The target is the glycosyltransferase 2-like domain-containing protein from Methylobacterium sp. Leaf93: MMHVRYHLPFLAPLVSIIIPNKAKPELIEACITSIRKRINYPRYELVIVDNGSTDLDTLRFYDYIRPQGVTIEYITQFLTILL

The starting antibody Fv, numbered sequentially along its heavy (H:) and light (L:) chains, is: VH: QVQLQESGAELVRPGASVKLSCKASGYTSTDNIVNWVKQRPGQGLEWIGNIITASGTVNYNQKFKDKATLTVDKSSNTAYIQLSSPTSEDSAVYYCTRKQQLYDYWGQGTTLTVSA VL: DIQLTQSPALMSASPGEKVTMTCSASSSDILVYWYQQKPRSSPKPWIYLDSNLASGVPARFSGSGSGTSYSLTISSMEAEDAATYYCQQHSYYTWTFGGGTKLELK

The predicted pose of the binder on its target:
């Protein structure tokens, strides 16, 4: 007898793929490329969590990818405690 | 519906600076990327560069860094390419593009002719 | 940076023939875009992210590839498919175009 699980009546759940980054835009670009090329799940979003990047290259890259459906969430450096 | 209207055909003398425009209408977002592409008669496509409309940040193909200047006027939703010191090698069709989701819309192109 | 080589530069096909053209990259694991251009017209988005058809593109078109080798296939040639096809990649900020494949109706 097949095990029946309740399937929700709406579309497949949205999956948020979280990518942490600080000052490494080339690694983010490679990661995004790999995700877009290999994932076949129909409903996902890309979210970069930025850990205090201040370099122009990273900030310019964020400006470039944001219009392509990537969300940028920032963590302020002021929450980082000096050790 | 998004529409891209490029400026009309231009005929210029060598060395006379020229500025081409690309106006978007029907767009509700100012957060976009405008690319510029050159195509000489009977030739392929060459990427010139892009400008990120929200920040005004420009990325150039190194070949065009000293030839092209990209700007944007956010209030009119218009992007510009200025070509310095045109020569006959700059005679081409110039296309603008804007991002729509995961691919780009292309303008109709502007023909630039640099006279002898 | 990345170079794209399209082959063949010129090809012909009769109505109903299967057409395959290639785009070879100097770098592995890129995302490839394809454009169709007819004379006196701007390039039209045709295939994006290797294999997705742009809006309005007939289902007889498909895109595939991995690593350094990518292709555009027409399962059954139609007269309206005669055009020049360009492959393109986006790497970082940079756009790179292939040299194009001109497809003629035989």
């Amino acid at each position: 007898m097949m095990h029946v699980r309740y399937h929700l009546p709406f579309l497949a759940p949205l999956v948020s793929i979280i990518i942490p980054n600080k000052a490494k835009p080339e690694l983010i670009e490679a990661c995004i490329t790999s995700i877009r090329k290999r994932i076949n799940y129909p409903r996902y979003e890309l979210v970069i969590v930025d850990n205090g990047s201040t370099d122009l290259d990273t900030l310019r890259f964020y400006d470039y990818i944001r219009p392509q459906g990537v969300t940028i969430e920032y963590i302020t450096q002021f929450l980082t405690i000096l050790l | 519906q998004v529409q891209l209207q490029e400026s009309g055909a231009e005929l210029v003398r060598p060395g006379a600076s020229v500025k081409l425009s690309c106006k978007a209408s029907g767009y509700t977002s100012t957060d976009n990327i405008v690319n510029w592409v050159k195509q000489r008669p009977g030739q392929g496509l060459e990427w010139i560069g892009n400008i990120i409309t929200a920040s005004g940040t420009v990325n150039y193909n190194q070949k065009f860094k000293d030839k092209a200047t990209l700007t944007v006027d956010k209030s009119s939703n218009t992007a510009y390419i200025q070509l310095s010191s045109p020569t006959s090698e700059d005679s081409a069709v110039y296309y603008c593009t804007r991002k729509q989701q995961l691919y780009d819309y292309w303008g109709q192109g502007t023909t630039l002719t640099v006279s002898a | 940076d990345i170079q794209l080589t399209q082959s063949p530069a010129l090809m012909s096909a009769s109505p109903g023939e299967k057409v395959t053209m290639t785009c070879s990259a100097s770098s592995s694991d890129i995302l490839v875009y394809w454009y169709q251009q007819k004379p006196r017209s701007s390039p039209k988005p045709w295939i994006y992210l290797d294999s997705n058809l742009a809006s309005g593109v007939p289902a007889r078109f498909s895109g595939s590839g991995s690593g350094t080798s990518y292709s555009l296939t027409i399962s059954s040639m139609e007269a309206e498919d005669a055009a020049t096809y360009y492959c393109q990649q986006h790497s970082y900020y940079t756009w790179t175009f292939g040299g194009g494949t001109k497809l003629e109706l035989k």

All structures and binding effects here are predictions, not measurements, and may be mistaken.

## Mutant 1: H:I33L and L:S91Y

Swapping in H:I33L and L:S91Y leaves predicted binding about level with the starting design, our first baseline. H:I33 rests against target Y64, P67 and Q68. Leucine, the same size but branched differently, keeps Y64 and Q68. L:91 only grazes target E29 as either serine or tyrosine. Elsewhere, L:D29 loses its salt bridge to target R38. Neither swap is kept.

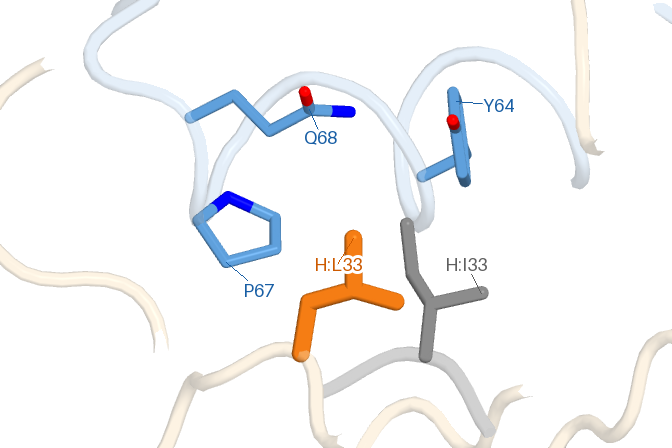
H:I33L with target Y64, P67 and Q68, showing the old side chain in gray, the new in orange and target residues in blue. Here and below, any dashes link polar atoms that lie close in one sampled model; a bond that most other predictions lack is treated as absent in the text.

## Mutant 2: H:I33M and H:L102F

With H:I33M and H:L102F, the antibody is predicted to bind about as tightly as before, so the baseline stays. Methionine, like leucine, holds target Y64 and Q68 but lets go of P67. H:L102 brushes target R36 and Q68, while phenylalanine finds no lasting partner. H:T57 gains a hydrogen bond to target D63, and the L:D29 salt bridge disappears again.

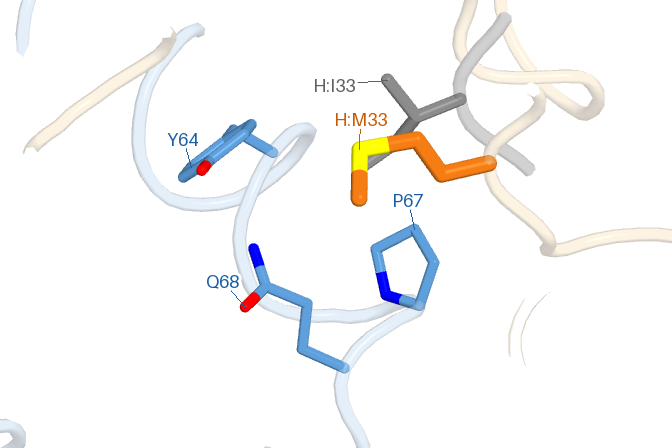
H:I33M beside target Y64, P67 and Q68.

## Mutant 3: H:D31F and H:I52R

The mutant carrying H:D31F and H:I52R is predicted to bind far more weakly. It cannot be placed reliably on the target, so only the old contacts offer clues. Phenylalanine cannot reproduce H:D31's salt bridge to target R66, and arginine puts a long, charged side chain where H:I52 lies against target D63 and Y64. Either could be responsible.

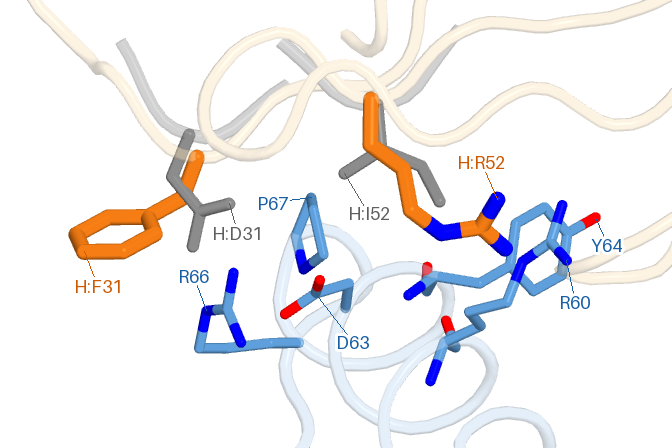
H:D31F and H:I52R laid onto the baseline's pose, with target R60, D63, Y64, R66 and P67.

## Mutant 4: H:T57Y and H:K99I

Combining H:T57Y and H:K99I gives a mutant that is predicted to bind more tightly. H:57 still leans on target R60, now with a ring that can offer arginine a broader face. H:K99 touches only target Q68, whereas isoleucine also reaches P67, a natural partner for a nonpolar side chain.

H:A54 also picks up target D63, though L:Y92 loses a backbone hydrogen bond to target Y64 and L:Y93 leaves target R60. The credit cannot be divided between the swaps, and both enter the baseline.

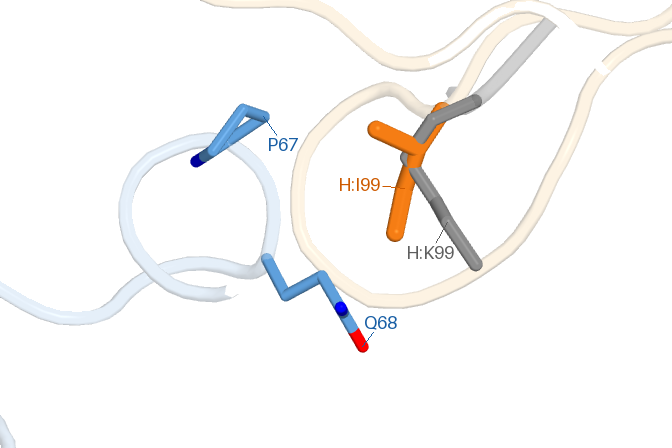
H:K99I next to target P67 and Q68.

## Mutant 5: H:I33R and L:L31F

Adding H:I33R and L:L31F makes predicted binding much weaker, and no trustworthy arrangement of the complex emerges. In the baseline, H:I33 sits on target Y64, P67 and Q68, and L:L31 on target T33, R36 and K37. Burying a charge against the first, uncharged patch may be costly, but the new ring at L:31 could also contribute.

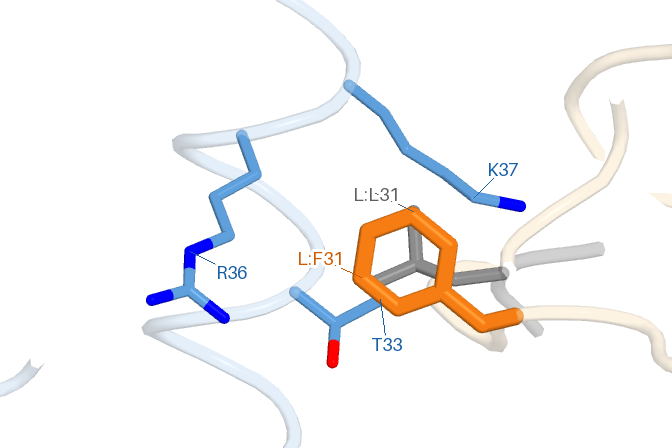
L:L31F with target T33, R36 and K37.

## Mutant 6: L:D29N and L:L31Y

L:D29N and L:L31Y together make little difference to predicted binding. L:29 goes from skimming target T33 to hydrogen bonding with the backbone of target A30. Tyrosine at L:31 keeps leucine's contacts with target T33, R36 and K37 and adds hydrogen bonds to their backbone.

However, L:L49 parts from target R36, and L:Y92 stops packing against target E29. These losses, or the cost of stripping water from polar groups, may cancel the gains. The baseline is unchanged.

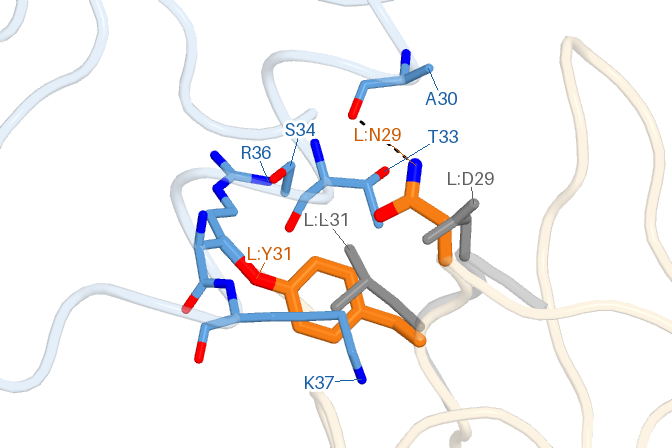
L:L31Y and L:D29N alongside target A30, T33, S34, R36 and K37.

## Mutant 7: H:I33F and H:Y57S

With H:I33F and H:Y57S, the antibody is predicted to bind far more weakly, and its position on the target is uncertain. Phenylalanine may be too bulky for isoleucine's place against target Y64, P67 and Q68, while serine removes the ring that meets target R60. The two effects cannot be separated.

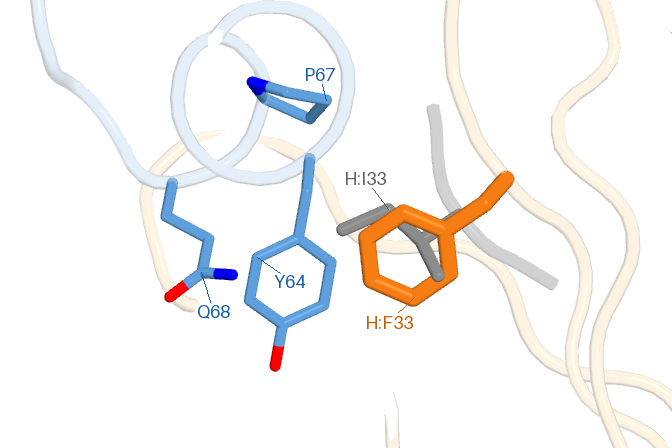
H:I33F near target Y64, P67 and Q68.

## Mutant 8: H:I52F and L:Y93I

The H:I52F and L:Y93I mutant is predicted to bind more weakly. At H:52, phenylalanine keeps target D63 but trades Y64 for R60. At L:93, isoleucine gives up tyrosine's hold on target F61 and Y64. Other light-chain residues move onto Y64, but H:I33 slips off target P67 and Q68, suggesting that the rearranged fit is poorer.

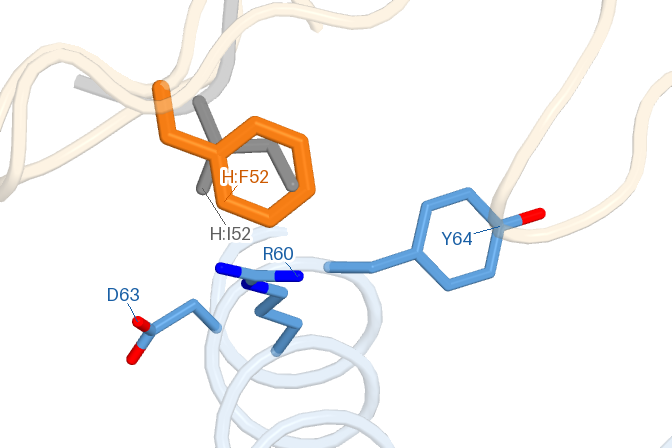
H:I52F with target R60, D63 and Y64.

## Mutant 9: H:I33V and H:Q101W

Predicted binding holds about steady with H:I33V and H:Q101W, and neither is carried forward. The shorter valine keeps target Y64 but no longer reaches P67 or Q68, hinting that Y64 is this position's main partner. For all its size, tryptophan at H:101 merely skirts target P67, Q68 and G69, as glutamine does.

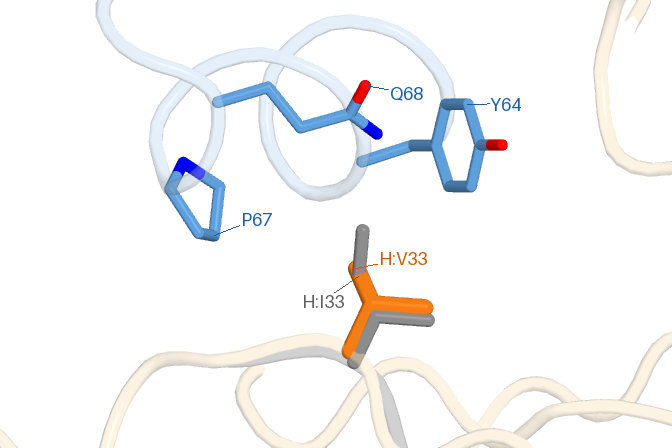
H:I33V beside target Y64, P67 and Q68.

## Mutant 10: H:D31Y and L:Y93H

Pairing H:D31Y with L:Y93H weakens predicted binding. H:31 exchanges its salt bridge to target R66 for simple packing, and the smaller, more polar histidine at L:93 does not stay on target F61 and Y64. H:I52 also loses target Y64, and H:I33 loses target P67 and Q68. New hydrogen bonds from H:Q101 and L:Y92 apparently do not compensate.

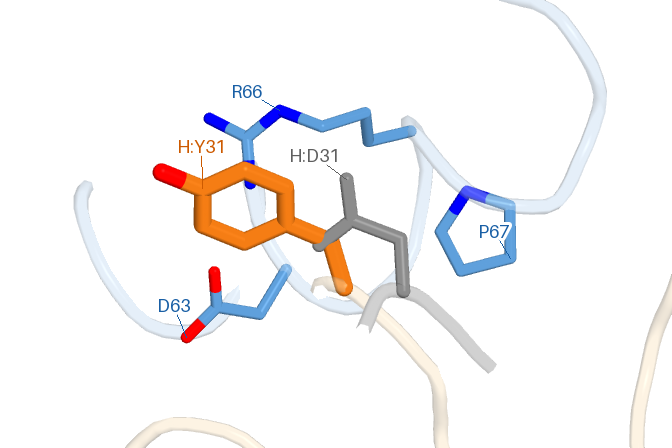
H:D31Y with target D63, R66 and P67.

## Mutant 11: L:L31S and L:Y92F

With L:L31S and L:Y92F, the antibody is predicted to bind more tightly. Serine gives up leucine's packing against target T33, R36 and K37, only brushing T33 and K37. Meanwhile H:L102 settles against R36 and L:D50 against K37, so the smaller residue may make room for others.

Phenylalanine at L:92 stops packing against target E29 but keeps the backbone hydrogen bond to it, along with contacts to target P25, E26 and F61. Tyrosine's hydroxyl therefore seems dispensable. L:Y70 loses its hydrogen bond to target K37, and L:Y93 trades target F61 for a backbone hydrogen bond to Y64. Either swap could drive the gain, and both join the baseline.

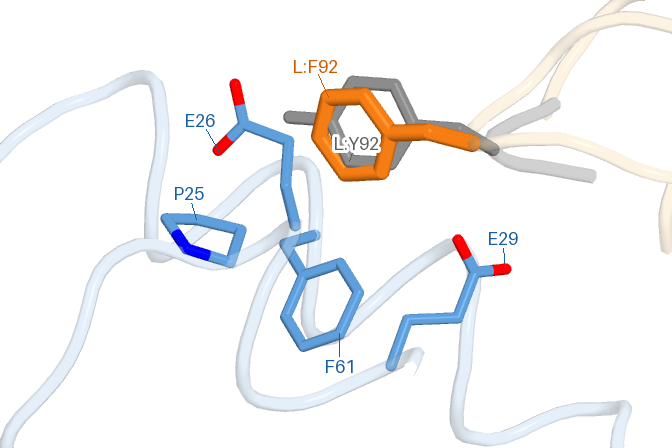
L:Y92F among target P25, E26, E29 and F61.

## Mutant 12: H:Q100H and L:I30D

The mutant with H:Q100H and L:I30D is predicted to bind about as tightly as the baseline, which stays. Neither residue at H:100 engages the target consistently. L:30 loses its backbone hydrogen bond to target K37 and brings a negative charge near target E29. Both changes look unfavorable, so the contacts do not explain the tie.

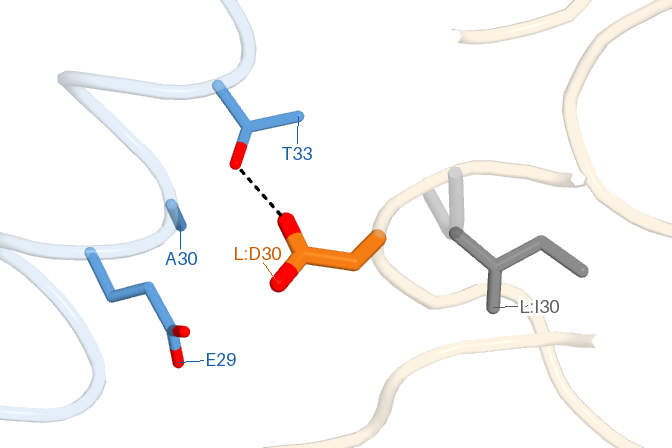
L:I30D near target E29, A30 and T33.

## Mutant 13: H:I52M and L:Y93D

H:I52M plus L:Y93D yields weaker predicted binding. Methionine preserves isoleucine's contacts with target D63 and Y64. Aspartate at L:93, however, loses both the packing and the backbone hydrogen bond to target Y64. A short, charged side chain is probably a poor partner for that ring, though the methionine may share the blame.

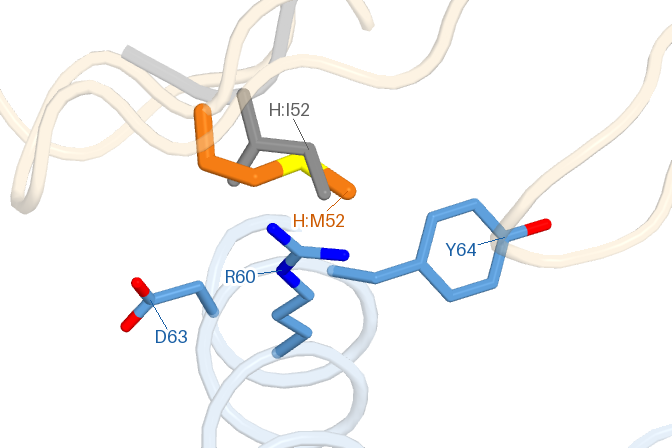
H:I52M with target R60, D63 and Y64.

## Mutant 14: H:I33L and H:I52L

Carrying H:I33L and H:I52L, the antibody is predicted to bind more weakly. H:33 keeps target Y64 but loses Q68, while H:52 retains target D63 and Y64. Farther off, H:A54 leaves D63, and L:F92 shifts from target P25 and E26 toward E29 and I32. H:I33L appears tolerated in mutant 1, which casts suspicion on H:I52L or the combination, although the baselines differ.

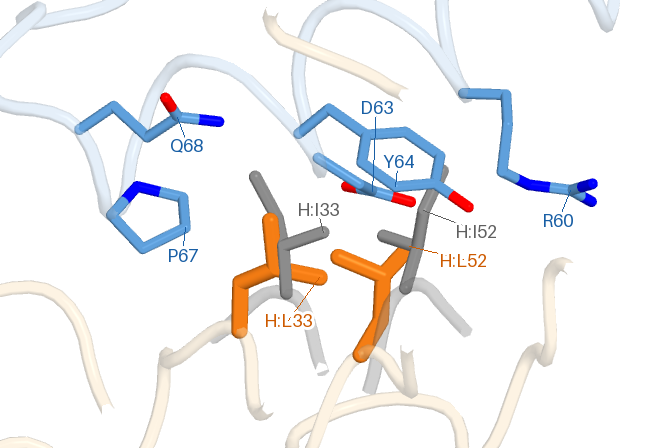
H:I33L and H:I52L beside target R60, D63, Y64, P67 and Q68.

## Mutant 15: H:Y57R and H:L102M

The H:Y57R and H:L102M mutant is predicted to bind much more weakly. Methionine meets target R36 just as leucine does. Arginine at H:57 gains a salt bridge to target D63, but it inherits tyrosine's place against target R60, putting like charges together. That repulsion plausibly outweighs the bridge. H:I99 also loses target P67, and L:Y93 its backbone hydrogen bond to target Y64.

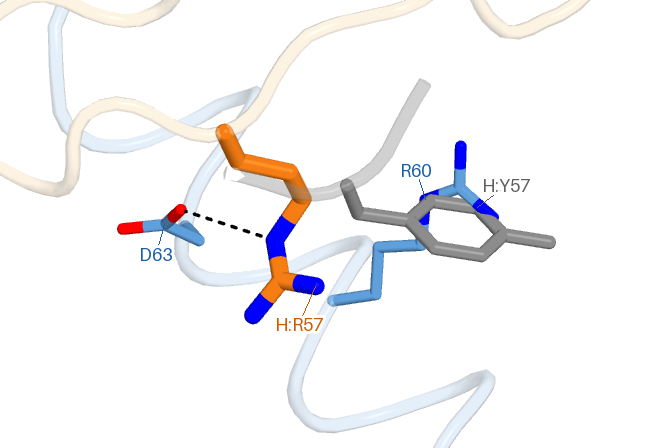
H:Y57R with target R60 and D63.

## Mutant 16: H:S55N and L:D50Y

Introducing H:S55N and L:D50Y leaves predicted binding far weaker. Where H:S55 hardly reaches target D63, asparagine both presses against it and forms a hydrogen bond. Tyrosine at L:50 stays against target K37 but cannot keep aspartate's salt bridge, and L:I30 and L:Y93 lose their backbone hydrogen bonds. The missing charge pair is the likelier cause, though it is not tested alone.

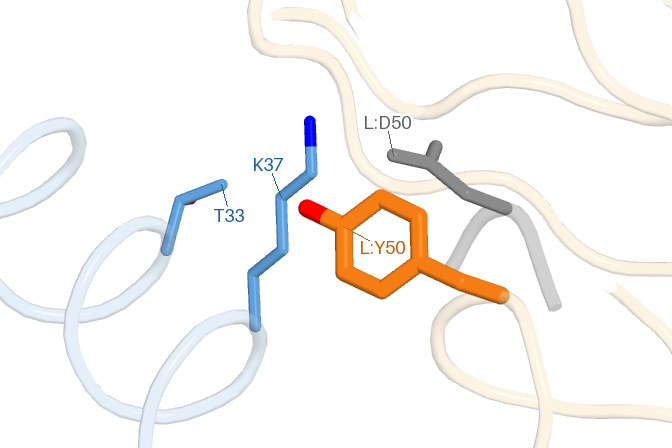
L:D50Y next to target T33 and K37.

## The final design

The best design is mutant 11, which carries H:T57Y, H:K99I, L:L31S and L:Y92F: VH: QVQLQESGAELVRPGASVKLSCKASGYTSTDNIVNWVKQRPGQGLEWIGNIITASGYVNYNQKFKDKATLTVDKSSNTAYIQLSSPTSEDSAVYYCTRIQQLYDYWGQGTTLTVSA VL: DIQLTQSPALMSASPGEKVTMTCSASSSDISVYWYQQKPRSSPKPWIYLDSNLASGVPARFSGSGSGTSYSLTISSMEAEDAATYYCQQHSFYTWTFGGGTKLELK

It is predicted to bind far more tightly than the starting antibody, with moderate confidence in the modelled interface.

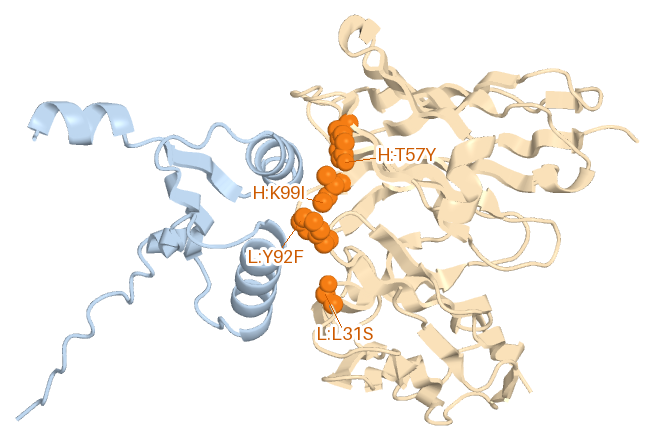
The final complex, with the target in pale blue, the antibody in pale orange and side chains that differ from the start as orange spheres.

## What this target wants

Because the swaps come in pairs, these preferences are inferences. Around target Y64, P67 and Q68, the predictions favor medium-sized, nonpolar side chains, with isoleucine at H:33, H:52 and H:99. H:33 can accept valine, methionine and sometimes leucine, whereas every mutant that replaces H:I52 is predicted to bind more weakly.

They also favor aromatic rings: tyrosine at H:57 against target R60, phenylalanine at L:92 against target P25, E26 and F61, and tyrosine at L:93 against target Y64. At target R36 and K37, the preferred arrangement is aspartate at L:50 for the salt bridge, leucines at L:49 and H:102 for packing, and a small serine at L:31.

The predictions argue against arginine or phenylalanine at H:33 and H:52, positive charge beside target R60, and giving up L:Y93 or L:D50. Extra hydrogen bonds alone are no guarantee of tighter predicted binding.